Biochemist: The target is a type II toxin-antitoxin system RelE/ParE family toxin from Phyllobacteriaceae.

Target sequence: MRDVVWSDEALDDFDSAIYFVAKDSKRSADLIADRIERAVDFLADMPTGRLGRVHGTYERVVQKTPYIIAYTLSDAAVRIVRIIHSARDWPEGEWPAE

Starting nanobody, numbered sequentially: QVQLVESGGGMVQPGGSLRLSCAASGFTFEDSFLSWVRRAPGKGPEWVSTIFDLEDFTNYADSVKGRFTISRDNAKNTLYLQMNSLKPEDTALYYCAALLPDETRLHWGQGTQVTVSS

Computed backbone of the complex, before any changes:
Amino acid sequence: MRDVVWSDEALDDFDSAIYFVAKDSKRSADLIADRIERAVDFLADMPTGRLGRVHGTYERVVQKTPYIIAYTLSDAAVRIVRIIHSARDWPEGEWPAE
Amino acid sequence: QVQLVESGGGMVQPGGSLRLSCAASGFTFEDSFLSWVRRAPGKGPEWVSTIFDLEDFTNYADSVKGRFTISRDNAKNTLYLQMNSLKPEDTALYYCAALLPDETRLHWGQGTQVTVSS
């Protein structure tokens, strides 16, 4: 089982995501936080993500949420690089052309 | 084949209302996360609203909160956006977007145009 390592960026992403949801519902924010944390722990045991949009990364959707974990792997660790809202935190190249 | 088809757009005066629909097919609708995203002329995409499968939780961009309501009907495979108190700055091409289980990229519709003008 790999160690989990959070980048500073991913910690900021996580906090921002939870704060954003909490503005509307603390209960939903708690549930989403739990799902993100469980998904991260699952990656340490079984890293089942798809190839990520950034070279050298993998991505996995957090089930029952619109959030995506972007991460990298080594033999010893899963490094959480970003937490992305699939429809809000849009990479430029993923948007339909004008 | 995943398909999302938006409808219900049109021209409306400020203060008016419109209801957008997004008919979905080719995937398990109730297992997907659904969003509305809009693009105003000459601007980048702007997230509008997401409806979660989780306890029917919904959230909204600050610019539309209190005026727009997202909803879904799983029996009809349809996502809705009720837009009230429309303003000229709501003028945009509105897209329905779906994030399917085990995918990390959104599927998009073609968009429906909303124009708010006197």

The structures and outcomes we discuss are computed predictions, unverified by measurement.

How would you characterise the impact of F52L+N59W on the bound state?

Structural biologist: It is predicted to be greatly destabilised. In the binder's CDR2, Phe52 rests against target Ile32 and Pro66, and Asn59 against target Phe20. The candidate cannot be placed reliably, and neither substitution can be blamed alone.

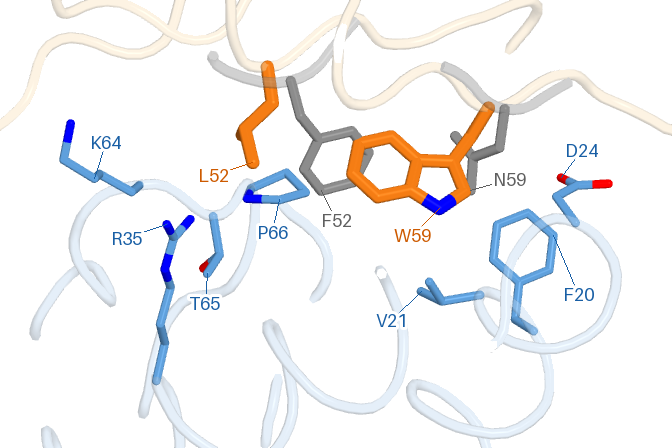
F52L+N59W near target Phe20 and Pro66, with old side chains gray, new ones orange and target residues blue. These views use one predicted model apiece and draw its polar contacts as dashes; a bond that most other predictions lack is treated as absent in the text.

Biochemist: Tell me whether D53A leaves binding better or worse.

Structural biologist: Neither; predicted binding is about equal. This CDR2 position loses its salt bridge to target Lys64, which alanine only grazes, so the bridge seems dispensable. The starting sequence remains our working design.

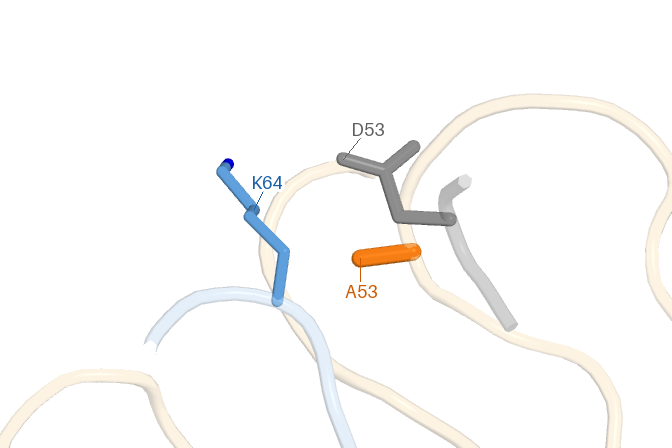
D53A beside target Lys64.

Biochemist: Evaluate F33L+E103D against the working design.

Structural biologist: It is predicted to outperform it, and both substitutions carry forward. In CDR1, Leu33 keeps phenylalanine's contacts with target Lys64, Thr65 and Pro66. In CDR3, Asp103 forms a salt bridge with target Arg50, which glutamate hardly engaged. Either could account for the gain.

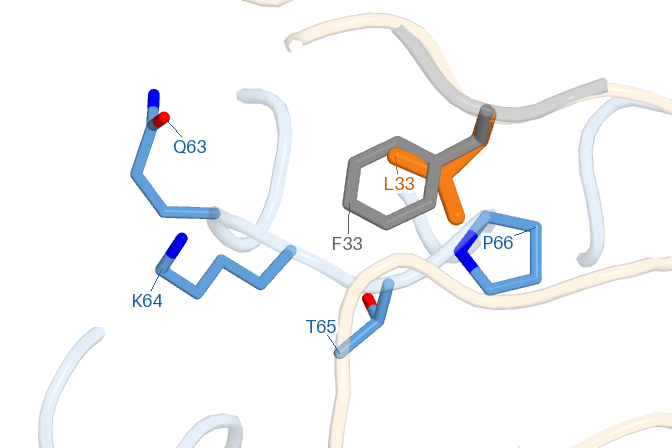
F33L beside target Lys64, Thr65 and Pro66.

Biochemist: True or false: D53R strengthens binding.

Structural biologist: False; predicted binding gets far weaker. Arginine replaces the acidic partner of target Lys64 with a long, positive side chain. Repulsion is plausible, though there is no dependable structure to confirm it.

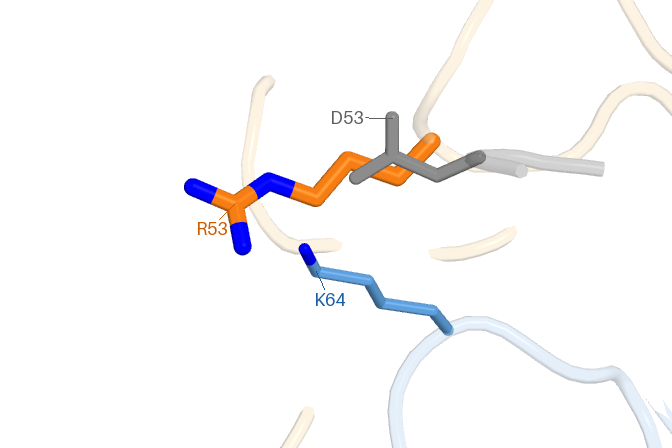
D53R beside target Lys64.

Biochemist: Can you tell me whether D103W improves or worsens binding?

Structural biologist: It worsens predicted binding sharply. Tryptophan cannot keep the salt bridge to target Arg50, and its large ring may not fit, although its placement is uncertain.

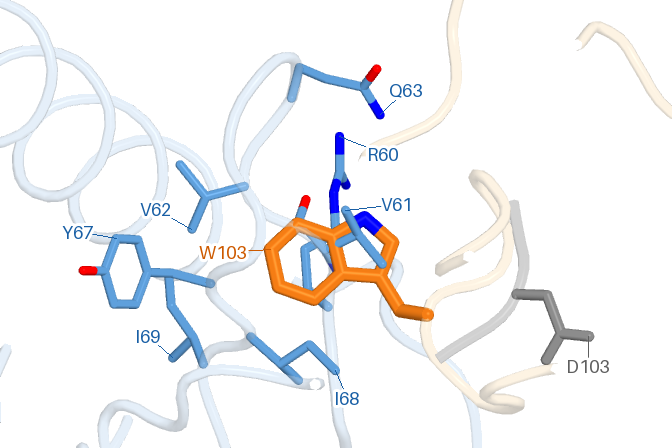
D103W laid onto the earlier design's pose, near target Arg60, Val61 and Gln63.

Biochemist: Does D103K make this a weaker binder?

Structural biologist: Yes, much weaker in the prediction, with no clear binding arrangement. Lysine would bring positive charge toward target Arg50, presumably turning attraction into repulsion.

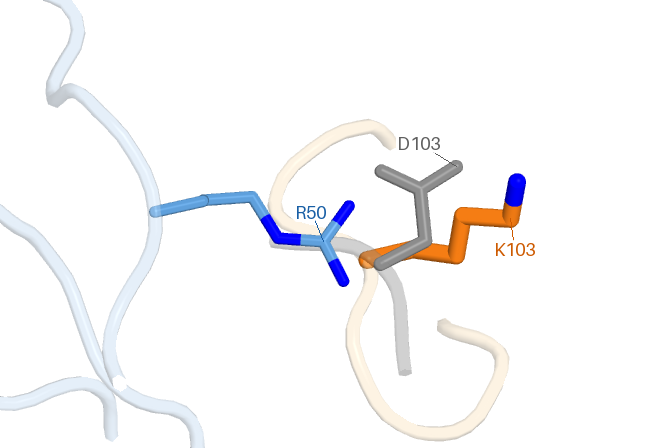
D103K beside target Arg50.

Biochemist: What does F52R do to the bound state?

Structural biologist: The modelled complex is severely destabilised and its geometry uncertain. Target Ile32 and Pro66 offer a nonpolar surface that probably suits an aromatic ring much better than a charged group.

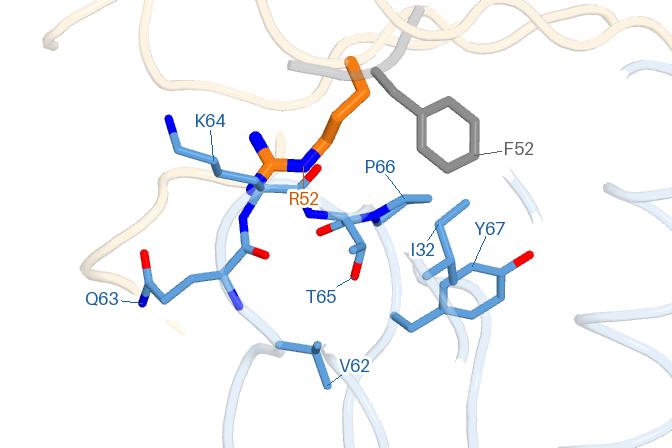
F52R laid onto the earlier design's pose, near target Ile32, Pro66 and Tyr67.

Biochemist: Is binding better or worse with L33W?

Structural biologist: Far worse, as predicted, with no trustworthy placement. The binder's Leu33 already lies against target Lys64, Thr65 and Pro66, so tryptophan may crowd that loop.

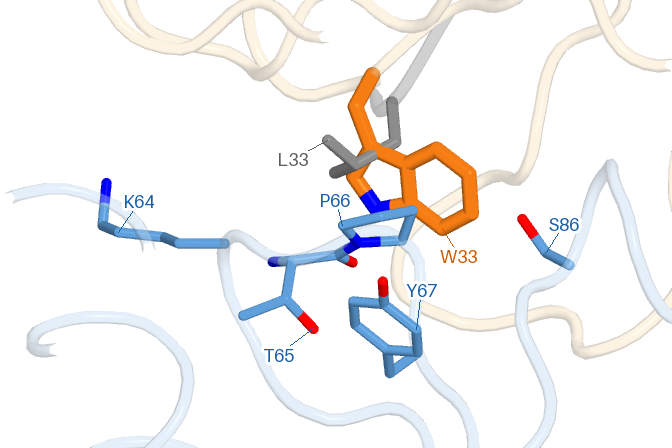
L33W beside target Lys64, Thr65 and Pro66.

Biochemist: How does F57R compare with the working design?

Structural biologist: It is expected to underperform badly. Phe57 in CDR2 covers target Val21, Asp24, Ser25 and Ser28. Arginine might seem a partner for that aspartate, but no convincing complex emerges, suggesting that the ring's packing matters more.

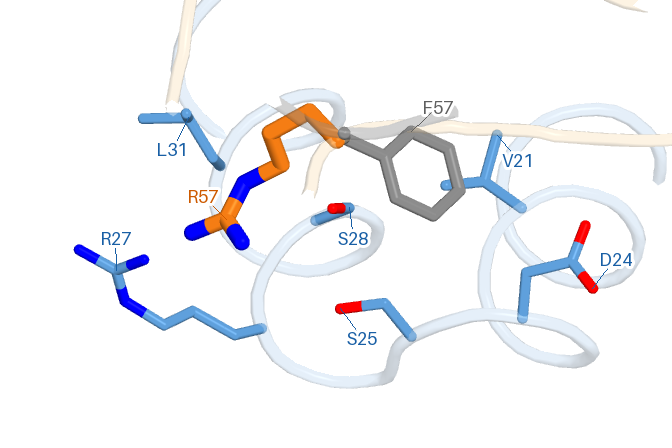
F57R near target Val21, Asp24, Ser25 and Ser28.

Biochemist: True or false: L100W+L106I strengthens binding.

Structural biologist: False; computed binding falls steeply. In CDR3, Leu100 only brushes target Val61, while Leu106 sits against target Ser86 and Ala87. Added bulk or altered branching could disturb the loop, but the substitutions come together and their geometry is unresolved.

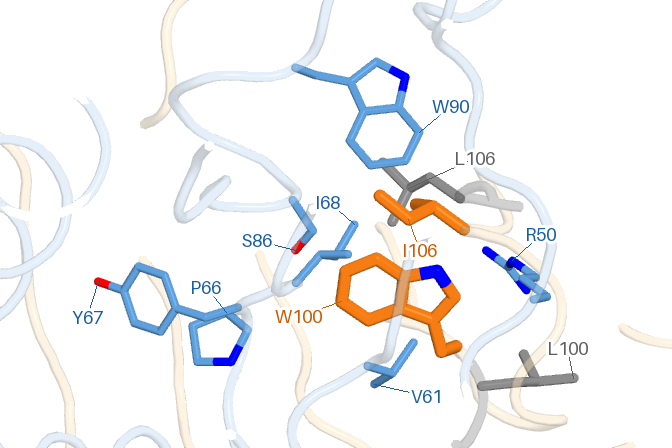
L100W+L106I near target Val61, Ser86 and Trp90.

Biochemist: Does L99Y improve or worsen binding?

Structural biologist: It greatly worsens modelled binding, leaving no reliable fit. Leu99 in CDR3 nestles among target Val61, Pro66, Ile68 and Ser86. That mostly hydrophobic site probably cannot accommodate tyrosine's longer ring and hydroxyl.

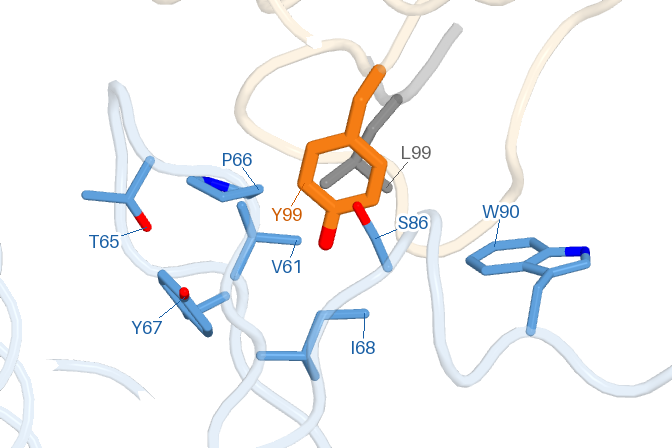
L99Y among target Val61, Pro66, Ile68 and Ser86.

Biochemist: Does L33S make this a weaker binder?

Structural biologist: No, a stronger one by prediction, and Ser33 joins the working design. It keeps contact with target Pro66 and adds a hydrogen bond to the backbone of target Thr65. A small hydroxyl apparently suits this loop better than leucine's broader packing, even though binder Leu54 and Glu55 lose contact with target Arg35 and Leu31, respectively.

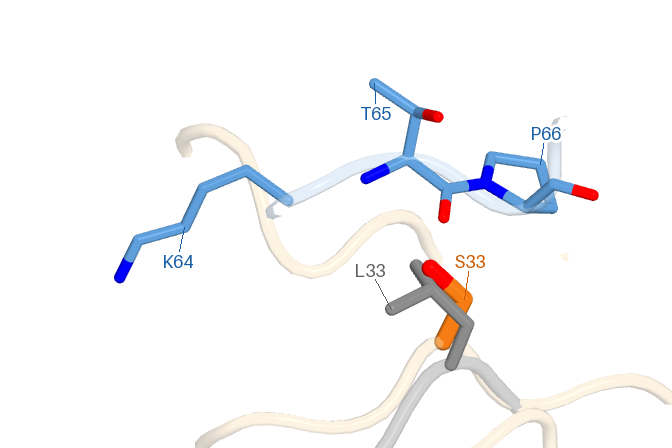
L33S beside target Lys64, Thr65 and Pro66.

Biochemist: How would you characterise the impact of S33F+D53E on the bound state?

Structural biologist: It is strongly destabilised in the model. Binder Phe33 touches target Lys64, Thr65 and Pro66 but cannot make serine's hydrogen bond. Binder Glu53 still meets target Lys64, yet loses the salt bridge despite keeping its charge. Both losses may contribute.

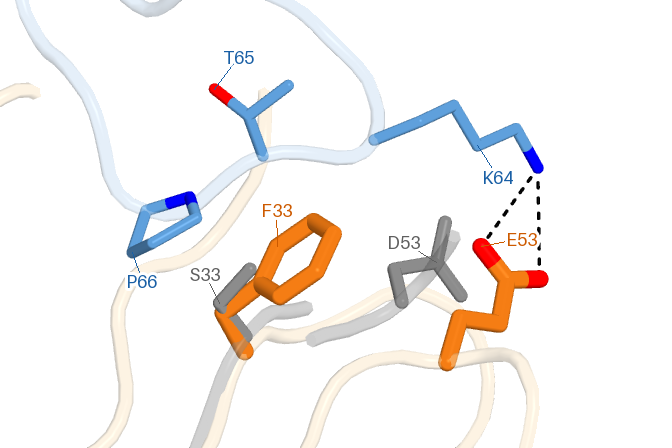
S33F+D53E beside target Lys64, Thr65 and Pro66.

Biochemist: Tell me whether T104Y leaves binding better or worse.

Structural biologist: Worse, the prediction says. Thr104 in CDR3 hydrogen-bonds to target Glu59 and, through its backbone, to target Arg53, while fitting against the target's Arg60 and Ile68. Tyrosine leans on target Arg50 and Glu59 with neither bond, probably because it is too large for threonine's niche.

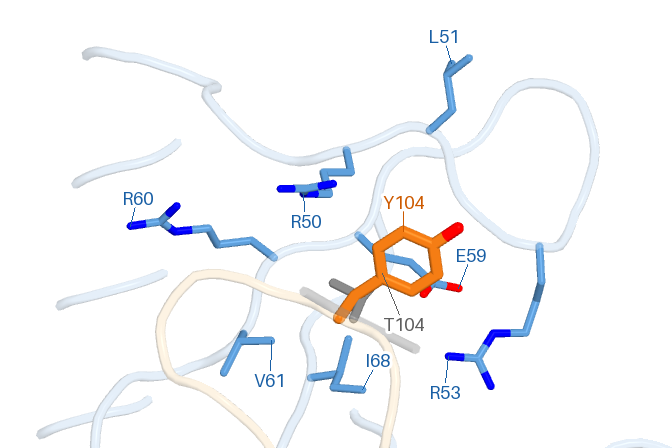
T104Y near target Arg50, Arg53, Glu59 and Ile68.

Biochemist: Evaluate P101S against the working design.

Structural biologist: It is predicted to match it, so proline stays. Either side chain at this CDR3 position only skims target Val61 and Gln63, leaving little to gain or lose.

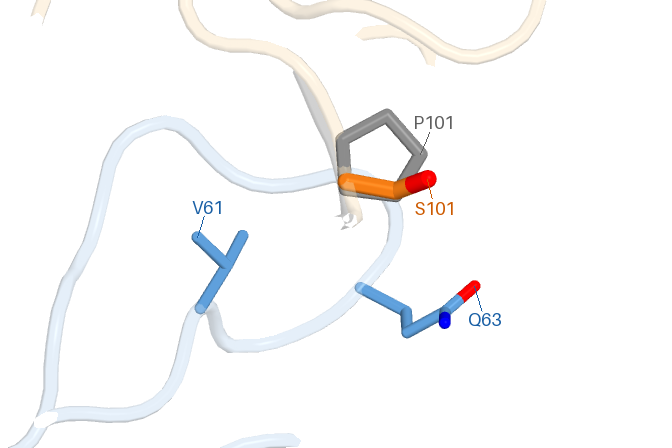
P101S beside target Val61 and Gln63.

Biochemist: True or false: D53W strengthens binding.

Structural biologist: False; expected binding is weaker. Tryptophan lies against target Lys64 without the salt bridge. Nearby, binder Phe57 trades target Val21 and Ser25 for Arg27 and Leu31, and binder Phe52 loses target Tyr67. A new salt bridge from binder Asp56 to target Arg27 apparently fails to compensate.

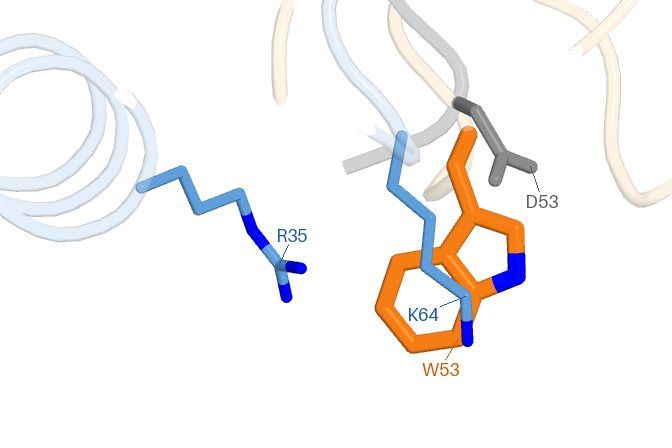
D53W beside target Arg35 and Lys64.

Biochemist: Can you tell me whether D103G improves or worsens binding?

Structural biologist: Neither; it looks neutral in the model, and the working design keeps Asp103. Glycine gives up the salt bridge to target Arg50 without evident cost. That suggests tryptophan and lysine suffer here from added bulk or positive charge more than from losing the bridge.

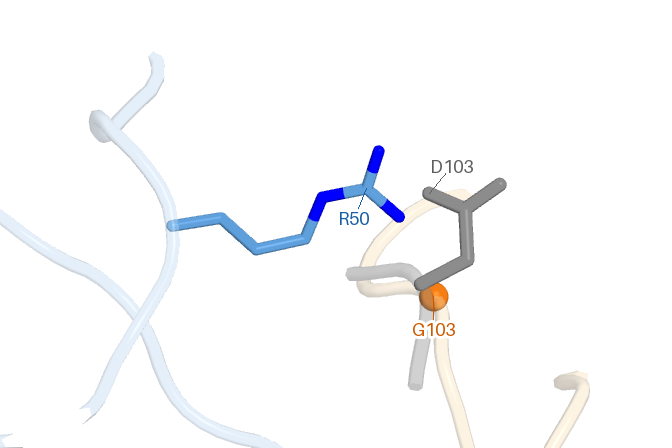
D103G beside target Arg50.

Biochemist: Does S33M+F52D make this a weaker binder?

Structural biologist: Yes, predicted binding weakens. Binder Met33 exchanges the hydrogen bond for packing along the same target loop. Binder Asp52 holds no lasting contact where phenylalanine reached target Val21, Ile32, Thr65, Pro66 and Tyr67. This candidate cannot separate the two effects.

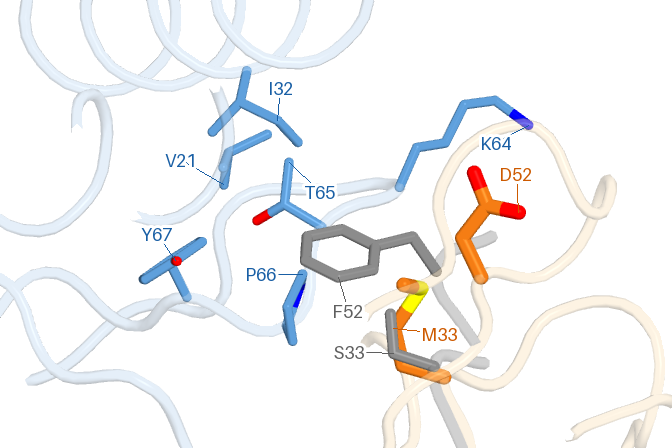
S33M+F52D near target Val21, Ile32, Pro66 and Tyr67.

Biochemist: What is the impact of D53A on the bound state of the current working design?

Structural biologist: It is predicted to be stabilised, and the substitution is kept. Binder Ala53 stays against target Lys64, replacing the salt bridge with a hydrogen bond between their backbones. Binder Ser33 also bonds to that lysine's backbone, and binder Leu54 regains target Arg35. The same substitution is neutral alongside the binder's original Phe33 and Glu103, so perhaps small residues at both 33 and 53 let the loops settle closer.

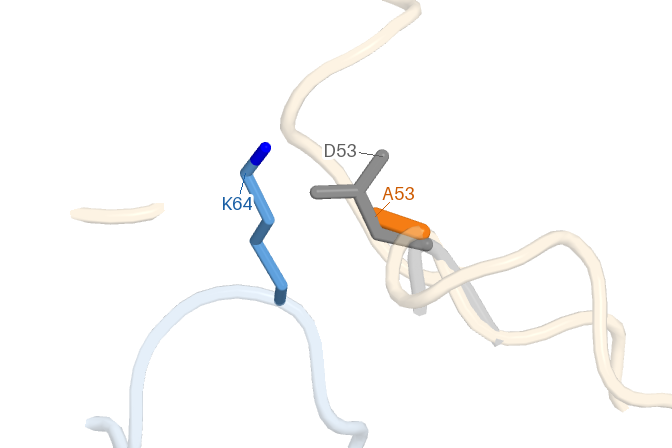
D53A beside target Lys64.

Biochemist: Which design comes out best overall?

Structural biologist: The one carrying F33S+D53A+E103D, which is predicted to bind far better than the start, with a confidently modelled interface.

Its sequence: QVQLVESGGGMVQPGGSLRLSCAASGFTFEDSSLSWVRRAPGKGPEWVSTIFALEDFTNYADSVKGRFTISRDNAKNTLYLQMNSLKPEDTALYYCAALLPDDTRLHWGQGTQVTVSS

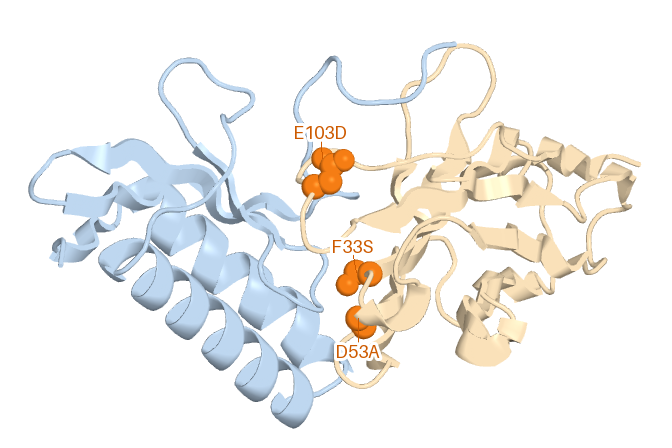
The whole final complex, with the target pale blue, the binder pale orange and side chains that differ from the start as orange spheres.

Biochemist: What does this target want from a binder?

Structural biologist: The predictions favor small residues facing the target's Lys64 to Pro66 loop: serine at binder position 33 and, with it, alanine at 53, both hydrogen-bonding to the target backbone. Around them, they favor the binder's aromatic Phe52 and Phe57, aliphatic Leu99, and compact, polar Thr104.

The binder's framework also contributes, with Trp47 against target Phe20, and Val37, Pro45 and Trp108 around target Trp95, though no candidate tests these positions. Binder position 101 tolerates serine, and 103 tolerates glycine.

The predictions argue against large aromatics at binder positions 33, 53, 99, 103 and 104, and against positive charge at 52, 53, 57 and 103. Close fit and backbone hydrogen bonds appear to matter more than the salt bridges to target Lys64 and Arg50.